Biochemist: The target is a 2Fe-2S ferredoxin-type domain-containing protein from Synechococcales: MTISKIEIQWPNGTRSHTEPGIDWLQVARDAGIIIPTGCLQGSCGACEIEVNGEVVRACIAIVPRTKSCQLKVEFADDPFW

The starting binder is an antibody Fv: VH: QVQLVQSGAEVKKPGSSVKVSCKASGGSIRRYVISWVRQAPGQGLEWMGWIIAILRITNYAQKFQGRVIITADESSNTAYMELNSLKSEDTAVYYCAKDSRLKYTEFVIELELDFDIWGQGTMVTVSS VL: DIVLTQTPLSLPVSLGDQASISCRSSQSLLQSDGNNALHWYLQKPGQSPKLLIYKASNRDSGVPDRFSGSGSGTDFTLKISRVEAEDLGVYFCSQSFYASSITFGAGTKLELK

The predicted pose of the binder on its target:
Amino acid sequence: MTISKIEIQWPNGTRSHTEPGIDWLQVARDAGIIIPTGCLQGSCGACEIEVNGEVVRACIAIVPRTKSCQLKVEFADDPFW
Amino acid sequence: QVQLVQSGAEVKKPGSSVKVSCKASGGSIRRYVISWVRQAPGQGLEWMGWIIAILRITNYAQKFQGRVIITADESSNTAYMELNSLKSEDTAVYYCAKDSRLKYTEFVIELELDFDIWGQGTMVTVSS
Amino acid sequence: DIVLTQTPLSLPVSLGDQASISCRSSQSLLQSDGNNALHWYLQKPGQSPKLLIYKASNRDSGVPDRFSGSGSGTDFTLKISRVEAEDLGVYFCSQSFYASSITFGAGTKLELK
Repeated sequence: MTISKIEIQWPNGTRSHTEPGIDWLQVARDAGIIIPTGCLQGSCGACEIEVNGEVVRACIAIVPRTKSCQLKVEFADDPFW
Repeated sequence: QVQLVQSGAEVKKPGSSVKVSCKASGGSIRRYVISWVRQAPGQGLEWMGWIIAILRITNYAQKFQGRVIITADESSNTAYMELNSLKSEDTAVYYCAKDSRLKYTEFVIELELDFDIWGQGTMVTVSS
Repeated sequence: DIVLTQTPLSLPVSLGDQASISCRSSQSLLQSDGNNALHWYLQKPGQSPKLLIYKASNRDSGVPDRFSGSGSGTDFTLKISRVEAEDLGVYFCSQSFYASSITFGAGTKLELK
């Protein structure tokens, strides 16, 4: 069985590729992406990102396997507030 | 009550392979993250890798990358660890262990990797 | 890899003593959600390890309250308020800061004087 690489589209528009099962924090670091953390500005979901619209706690999460092999990452500073 | 029961002790020659089994009861292996951890005689614990059976996702410690294969068979409710190209320093007790929690959805996989249930261990002796 | 250094490596006690075991990490284990990815196990002679404490300070189900964990960042402590015979064995700390790299301390043997 060949494991398909996952394409990740980051909030700054860049793309990277990884295997399923790699830590989100590692994949972000390898792509030069800083995941926002902290409650100083009213954001209190430390290490939270959105992956294809779902909230993920990146510090305890790994990259999933998906049928599309594509994941879109967004940061939790959504203006819906 | 979840239990993990491992296969029996093995004596192997250098250069051969071993495949240790870990059968779950009281729960379904597909819902677990199963790790393999070994302990050489009189020594500490060394993590080898894990598998998420339902998602067929594995992760191997760098030291064992290329020599270890971790699999799971849902029909027998059993996980397996195969270690190839055995050397005398691979003599150890091999444990399977279950992560306390796996959360997954289509796009989310979260795990804790605090091992709340351990198998009884399998002694593997590698000698000429 | 994150290195965990346990001290002491051997801790001789009398039954009823208080015991204290240290685990120091080569980097912070404090995750941005406020949890520390550090866990404690006891391995009694001839047995597999058993989880005692998860995320630095939380006792696993069925673990007596004479066991307590504390610390954050790089320095962690396991305390046993009154050692009983069933507590003898080797204590290991472990860290799970990254899911791809789990490591253990070398162990602390709690044994009778």

Structural biologist: Every structure and effect here comes from a computed prediction of the interface, not from measurement.

Biochemist: Numbering sequentially along the heavy (H:) and light (L:) chains, what does H:p.Glu106Asp do?

Structural biologist: H:Glu106, in CDR-H3, only grazes target Glu54, Pro64, Arg65 and Thr66. The predicted effect is negative against the starting design, our reference. The mutant cannot be placed reliably on the target. Aspartate keeps the charge with a shorter reach, but such faint contacts do not explain the loss.

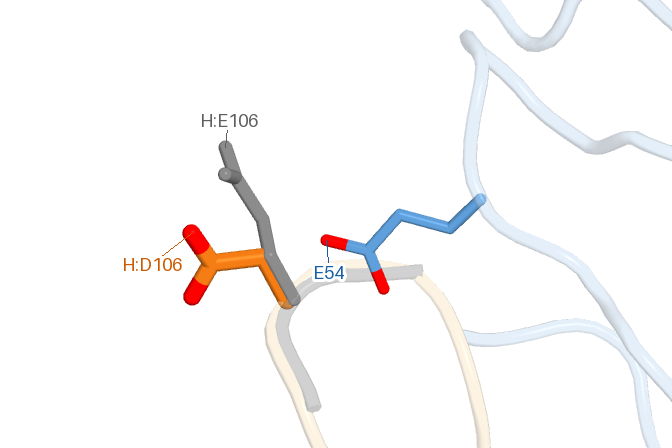
H:p.Glu106Asp beside target Glu54, with the old side chain gray, the new one orange and the target blue. Dashes in these pictures mark polar contacts in a single prediction; only those that persist from model to model count as bonds in the text.

Biochemist: What about H:p.Leu111Val?

Structural biologist: This CDR-H3 leucine forms a backbone-to-backbone hydrogen bond with target Ile60 and rests against target Ile62. The swap has a negative predicted effect, and no dependable binding arrangement emerges. Valine is shorter and branches nearer the backbone, so it may reach that hydrophobic surface less well.

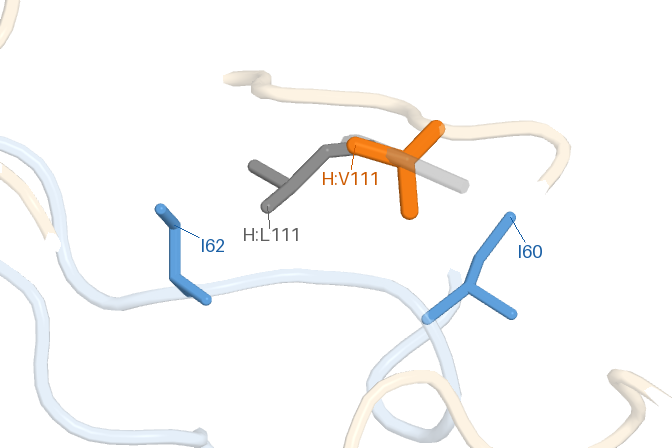
H:p.Leu111Val with target Ile60 and Ile62.

Biochemist: And H:p.Ile109Ser, in the same loop?

Structural biologist: H:Ile109 pairs its backbone with that of target Ile62 and lies against both that residue and target Pro64. Here the predicted effect is negative. The new contacts are uncertain, but a small polar serine probably leaves this nonpolar patch poorly covered.

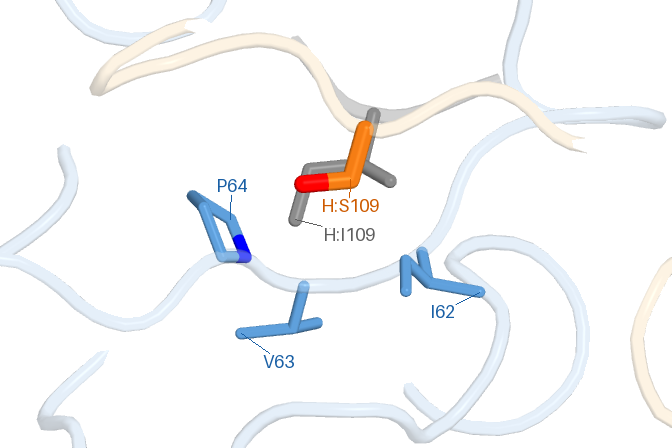
H:p.Ile109Ser with target Ile62, Val63 and Pro64.

Biochemist: How does H:p.Leu111Met fare?

Structural biologist: It replaces the same leucine on target Ile60 and Ile62. The predicted effect is neutral, so the reference stays. Methionine retains both the backbone bond and the packing. Set beside valine, it suggests that this site needs a hydrophobic side chain with enough reach.

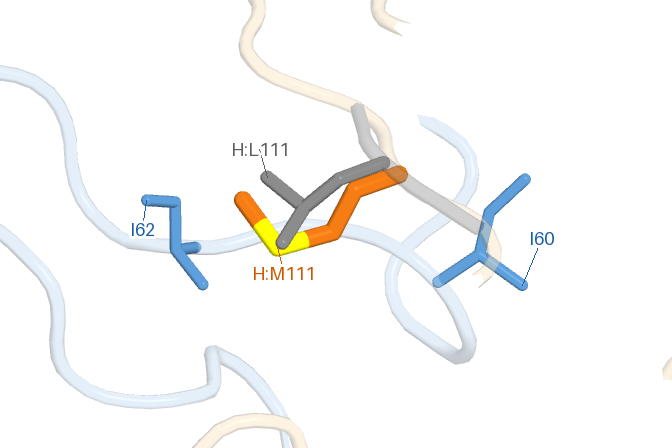
H:p.Leu111Met with target Ile60 and Ile62.

Biochemist: What happens with H:p.Glu112Arg/L:p.Asp33Ser?

Structural biologist: H:Glu112 in CDR-H3 brushes target Ile60. L:Asp33 in CDR-L1 contacts target Cys59 and Arg57, forming a salt bridge with the latter. Together the swaps give a negative predicted effect, with no trustworthy placement. Reversing one negative charge and removing another might disfavor an approach near that arginine, but neither swap can be blamed individually.

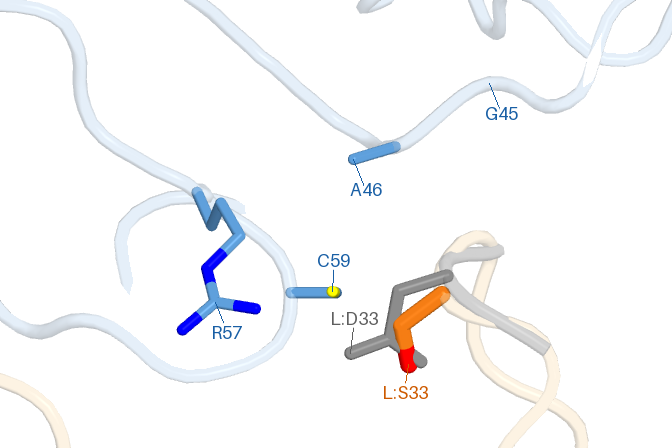
L:p.Asp33Ser with target Gly45, Ala46, Arg57 and Cys59.

Biochemist: And H:p.Ile109Phe/L:p.Tyr98Asn?

Structural biologist: H:Ile109 covers target Ile62 and Pro64, while L:Tyr98 in CDR-L3 leans on target Asp23. The predicted effect comes out negative, and the mutant's position is unresolved. A rigid phenyl ring may fit badly where isoleucine sits, or asparagine may offer too little surface. The pair does not separate these possibilities.

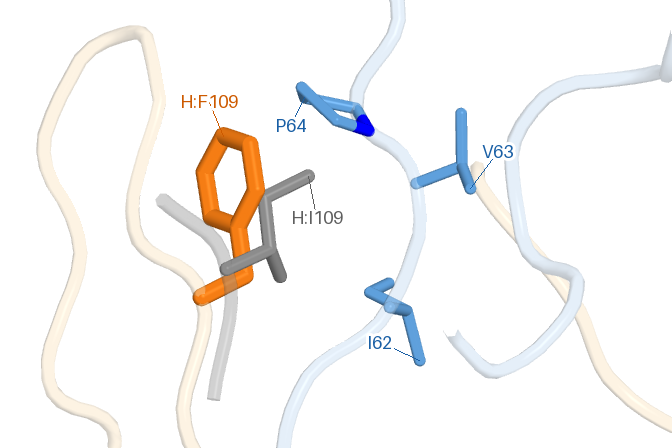
H:p.Ile109Phe with target Ile62, Val63 and Pro64.

Biochemist: What of H:p.Arg56Lys/H:p.Phe107Trp?

Structural biologist: The backbone of H:Arg56, in CDR-H2, hydrogen-bonds to target Arg65. H:Phe107, in CDR-H3, nestles among target Asn52, Glu54, Thr66 and Leu71. For this mutant the predicted effect is negative, and its contacts cannot be read reliably. Both swaps preserve chemical class. Tryptophan could be too bulky for that niche, though the lysine may also contribute.

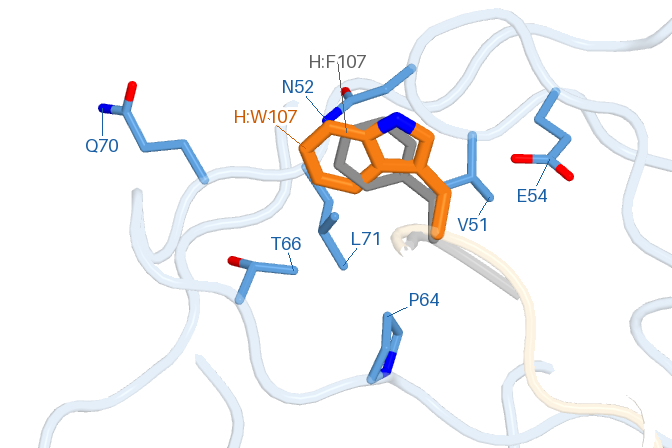
H:p.Phe107Trp with target residues including Asn52, Glu54, Thr66 and Leu71.

Biochemist: What does H:p.Glu110Asp do?

Structural biologist: H:Glu110 reaches from CDR-H3 to hydrogen-bond with the backbone of target Arg57, lying along target Ile60 and Ala61. Shortening it has a negative predicted effect and leaves the complex ill defined. With one methylene fewer, the carboxylate probably falls short of its partner. A backbone group has little freedom to move and close such a gap.

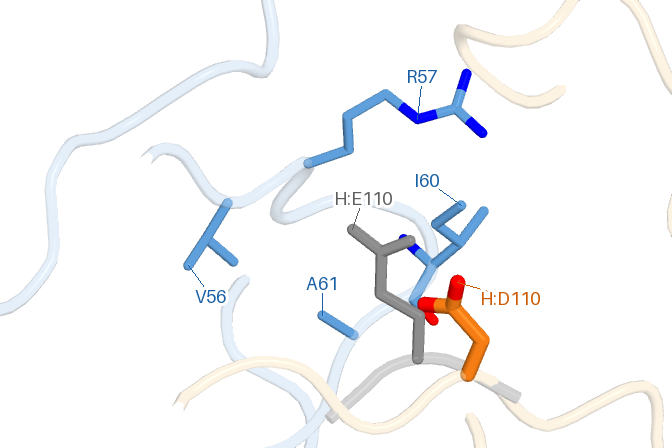
H:p.Glu110Asp with target Val56, Arg57, Ile60 and Ala61.

Biochemist: How about L:p.Tyr98Trp?

Structural biologist: The tyrosine sits against target Asp23. The predicted effect is positive, and this mutant becomes the reference. Tryptophan keeps that contact and extends to target Leu25 and Gln26, although the backbone of L:Ser100 loses its hydrogen bond to target Asp23. The broader ring seems to cover enough extra surface on the neighboring helix to outweigh that loss.

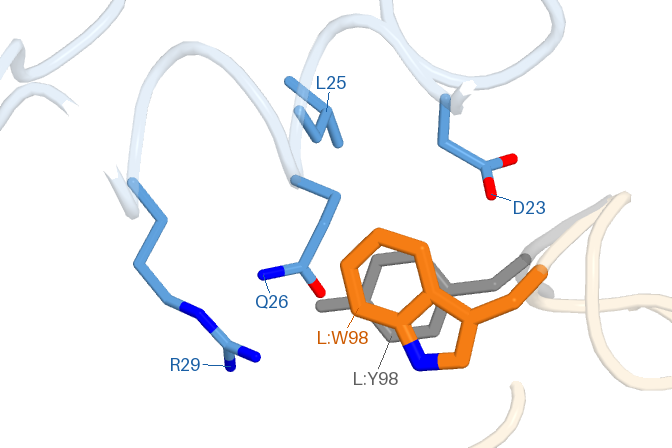
L:p.Tyr98Trp with target Asp23, Leu25, Gln26 and Arg29.

Biochemist: And H:p.Val108Arg/L:p.Trp98Tyr?

Structural biologist: H:Val108 in CDR-H3 touches target Glu54 and Val56 on a strand, and L:Trp98 spans target Asp23, Leu25 and Gln26. The predicted effect is strongly negative, with no reliable docking geometry. Giving up the tryptophan plausibly accounts for part of it, but the arginine's share is not isolated, and the contacts leave the size of the drop unexplained.

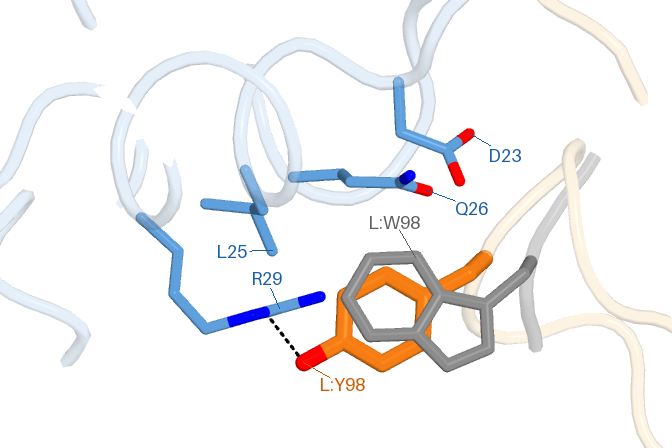
L:p.Trp98Tyr with target Asp23, Leu25, Gln26 and Arg29.

Biochemist: What about H:p.Val108Arg/L:p.Ser32Met?

Structural biologist: H:Val108 again starts on target Glu54 and Val56. In the current reference, L:Ser32 of CDR-L1 shares a backbone-to-backbone hydrogen bond with target Gly45. This pair has a positive predicted effect, so both swaps join L:Trp98 in the reference. Arginine lies against target Val56, while methionine reaches target Leu25, Ile35, Thr37 and Cys47. A flexible nonpolar chain suits that largely hydrophobic patch and may explain the gain, but neither swap appears alone. Evidently the arginine can be accommodated in this setting.

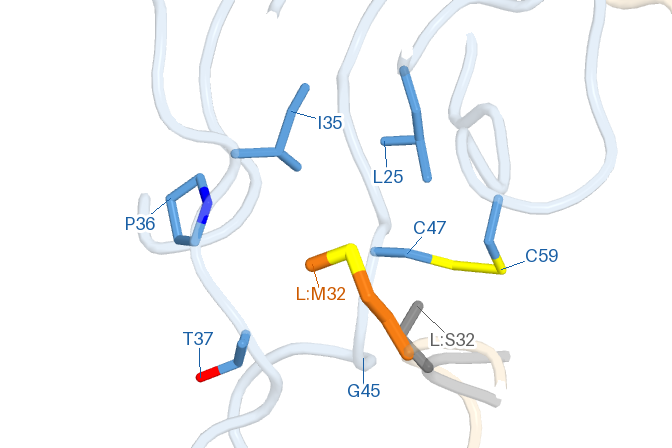
L:p.Ser32Met with target residues including Leu25, Ile35, Thr37 and Cys47.

Biochemist: What comes of L:p.Ala99His?

Structural biologist: L:Ala99, in CDR-L3, hydrogen-bonds through its backbone to target Asp23. The predicted effect is positive, and histidine is carried into the reference. It keeps the backbone bond, adds a side-chain hydrogen bond to the same aspartate, and presses against target Asp23, Ile60 and Ile62. A ring that can donate a hydrogen bond probably suits this boundary between an acidic residue and a hydrophobic surface.

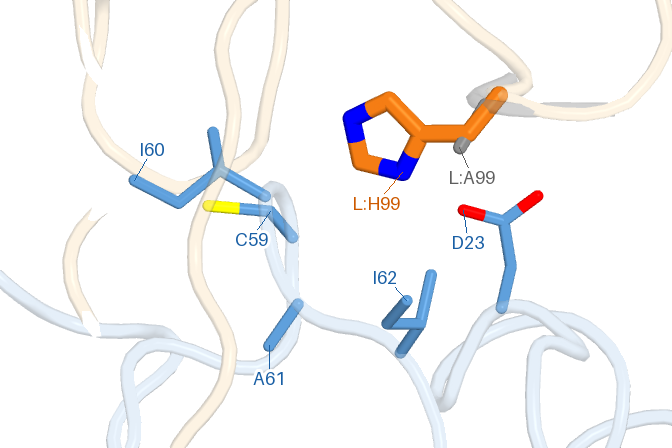
L:p.Ala99His with target residues including Asp23, Ile60 and Ile62.

Biochemist: And H:p.Glu106Asp/H:p.Phe107Pro?

Structural biologist: H:Glu106 skims target Glu54 and Pro64. H:Phe107 now contacts target Val51, Asn52, Glu54, Thr66 and Leu71, and its backbone hydrogen-bonds to that glutamate. The result is a large negative predicted effect, without a credible bound arrangement. Proline lacks both the aromatic ring and a backbone amide hydrogen, and could distort the loop. However, the aspartate is unfavorable by itself in the starting design, so both may contribute.

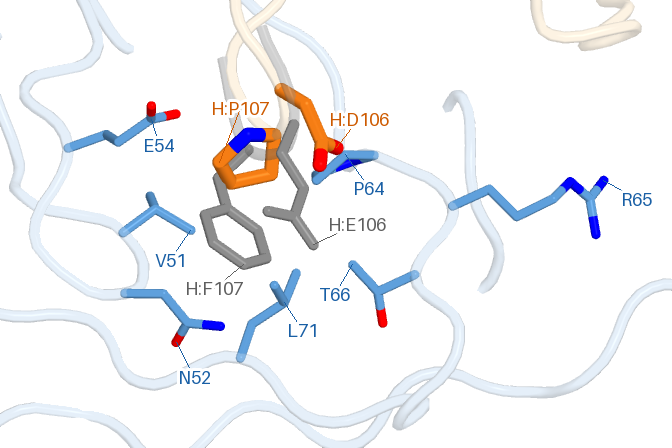
H:p.Glu106Asp/H:p.Phe107Pro laid onto the earlier design's pose, near target Val51, Asn52, Glu54, Thr66 and Leu71.

Biochemist: What does L:p.Asp33Gly do?

Structural biologist: That aspartate makes the salt bridge to target Arg57 and touches target Cys59. The predicted effect is roughly neutral, and the reference keeps aspartate. Glycine only brushes target Cys44 and Cys59, and H:Lys103 now lies close to the like-charged target Arg57. The salt bridge therefore looks dispensable here, which cautions against blaming its loss for the earlier result with L:Ser33.

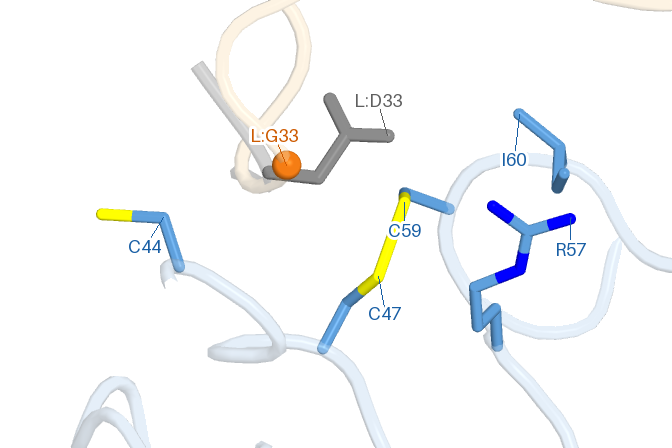
L:p.Asp33Gly with target residues including Cys44, Arg57 and Cys59.

Biochemist: How does H:p.Glu106Met/L:p.Met32Arg fare?

Structural biologist: H:Glu106 has glancing contact with target Glu54 and Pro64, while L:Met32 rests on target Leu25, Ile35 and Cys47. The predicted effect is negative by a wide margin. H:Met106 makes the same faint contacts. L:Arg32 hydrogen-bonds to the backbone of target Ile35 and touches target Ile35, Ala46 and Cys47, but loses target Leu25. Placing a charge on this nonpolar patch may cost more than the bond repays, although losing H:Glu106 could matter too.

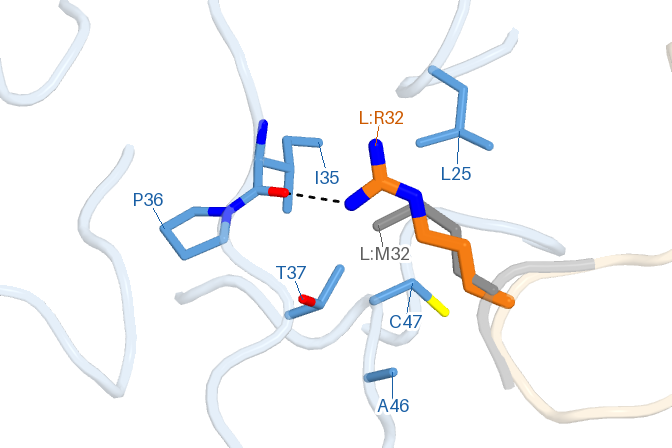
L:p.Met32Arg with target residues including Leu25, Ile35, Ala46 and Cys47.

Biochemist: And H:p.Phe107Ile?

Structural biologist: The phenylalanine lies among target Val51, Asn52, Glu54, Thr66 and Leu71, with its backbone bonded to the glutamate. The predicted effect is about neutral, leaving the reference unchanged. Isoleucine retains only the packing with target Val51 and Glu54, while H:Thr105 gains packing against the latter, perhaps compensating. An aromatic ring does not appear essential here.

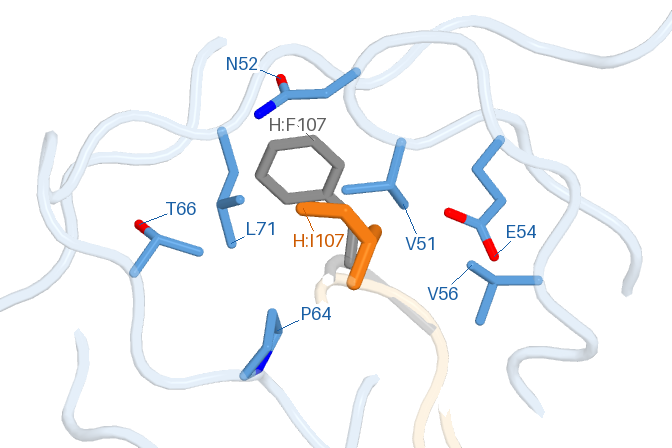
H:p.Phe107Ile with target residues including Val51, Glu54, Thr66 and Leu71.

Biochemist: Which design comes out best overall?

Structural biologist: The one carrying H:p.Val108Arg/L:p.Ser32Met/L:p.Tyr98Trp/L:p.Ala99His. Relative to the start, the predicted effect is strongly positive, and the interface is modelled with confidence. Its sequence is: VH: QVQLVQSGAEVKKPGSSVKVSCKASGGSIRRYVISWVRQAPGQGLEWMGWIIAILRITNYAQKFQGRVIITADESSNTAYMELNSLKSEDTAVYYCAKDSRLKYTEFRIELELDFDIWGQGTMVTVSS VL: DIVLTQTPLSLPVSLGDQASISCRSSQSLLQMDGNNALHWYLQKPGQSPKLLIYKASNRDSGVPDRFSGSGSGTDFTLKISRVEAEDLGVYFCSQSFWHSSITFGAGTKLELK

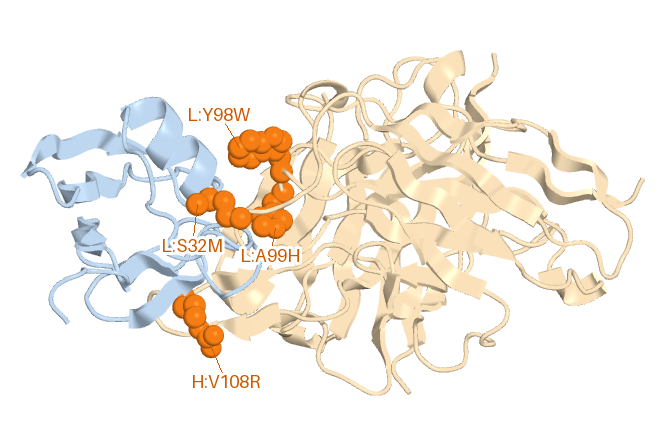
The whole final complex, with the target pale blue, the binder pale orange and side chains that differ from the start as orange spheres.

Biochemist: So what does this target want from a binder?

Structural biologist: The predictions favor a CDR-H3 that pairs its backbone with target Ile60 and Ile62 and covers the surrounding nonpolar surface. That means isoleucine at H:109, leucine or methionine at H:111, and glutamate at H:110 to reach the backbone of target Arg57. Phenylalanine or isoleucine serves at H:107, and glutamate is preferred to aspartate at H:106 for unclear reasons.

On the light chain, they favor a broad aromatic ring at L:98 against the target helix, and histidine at L:99 to engage target Asp23 and the nearby isoleucines. Methionine at L:32 suits the patch around target Leu25 and Ile35, with the caveat that its gain comes together with H:Arg108. The salt bridge from L:33 appears optional.

They argue against shortening the side chains at H:109 through H:111. More tentatively, since the evidence comes from paired swaps, they also disfavor proline or tryptophan at H:107 and arginine at L:32.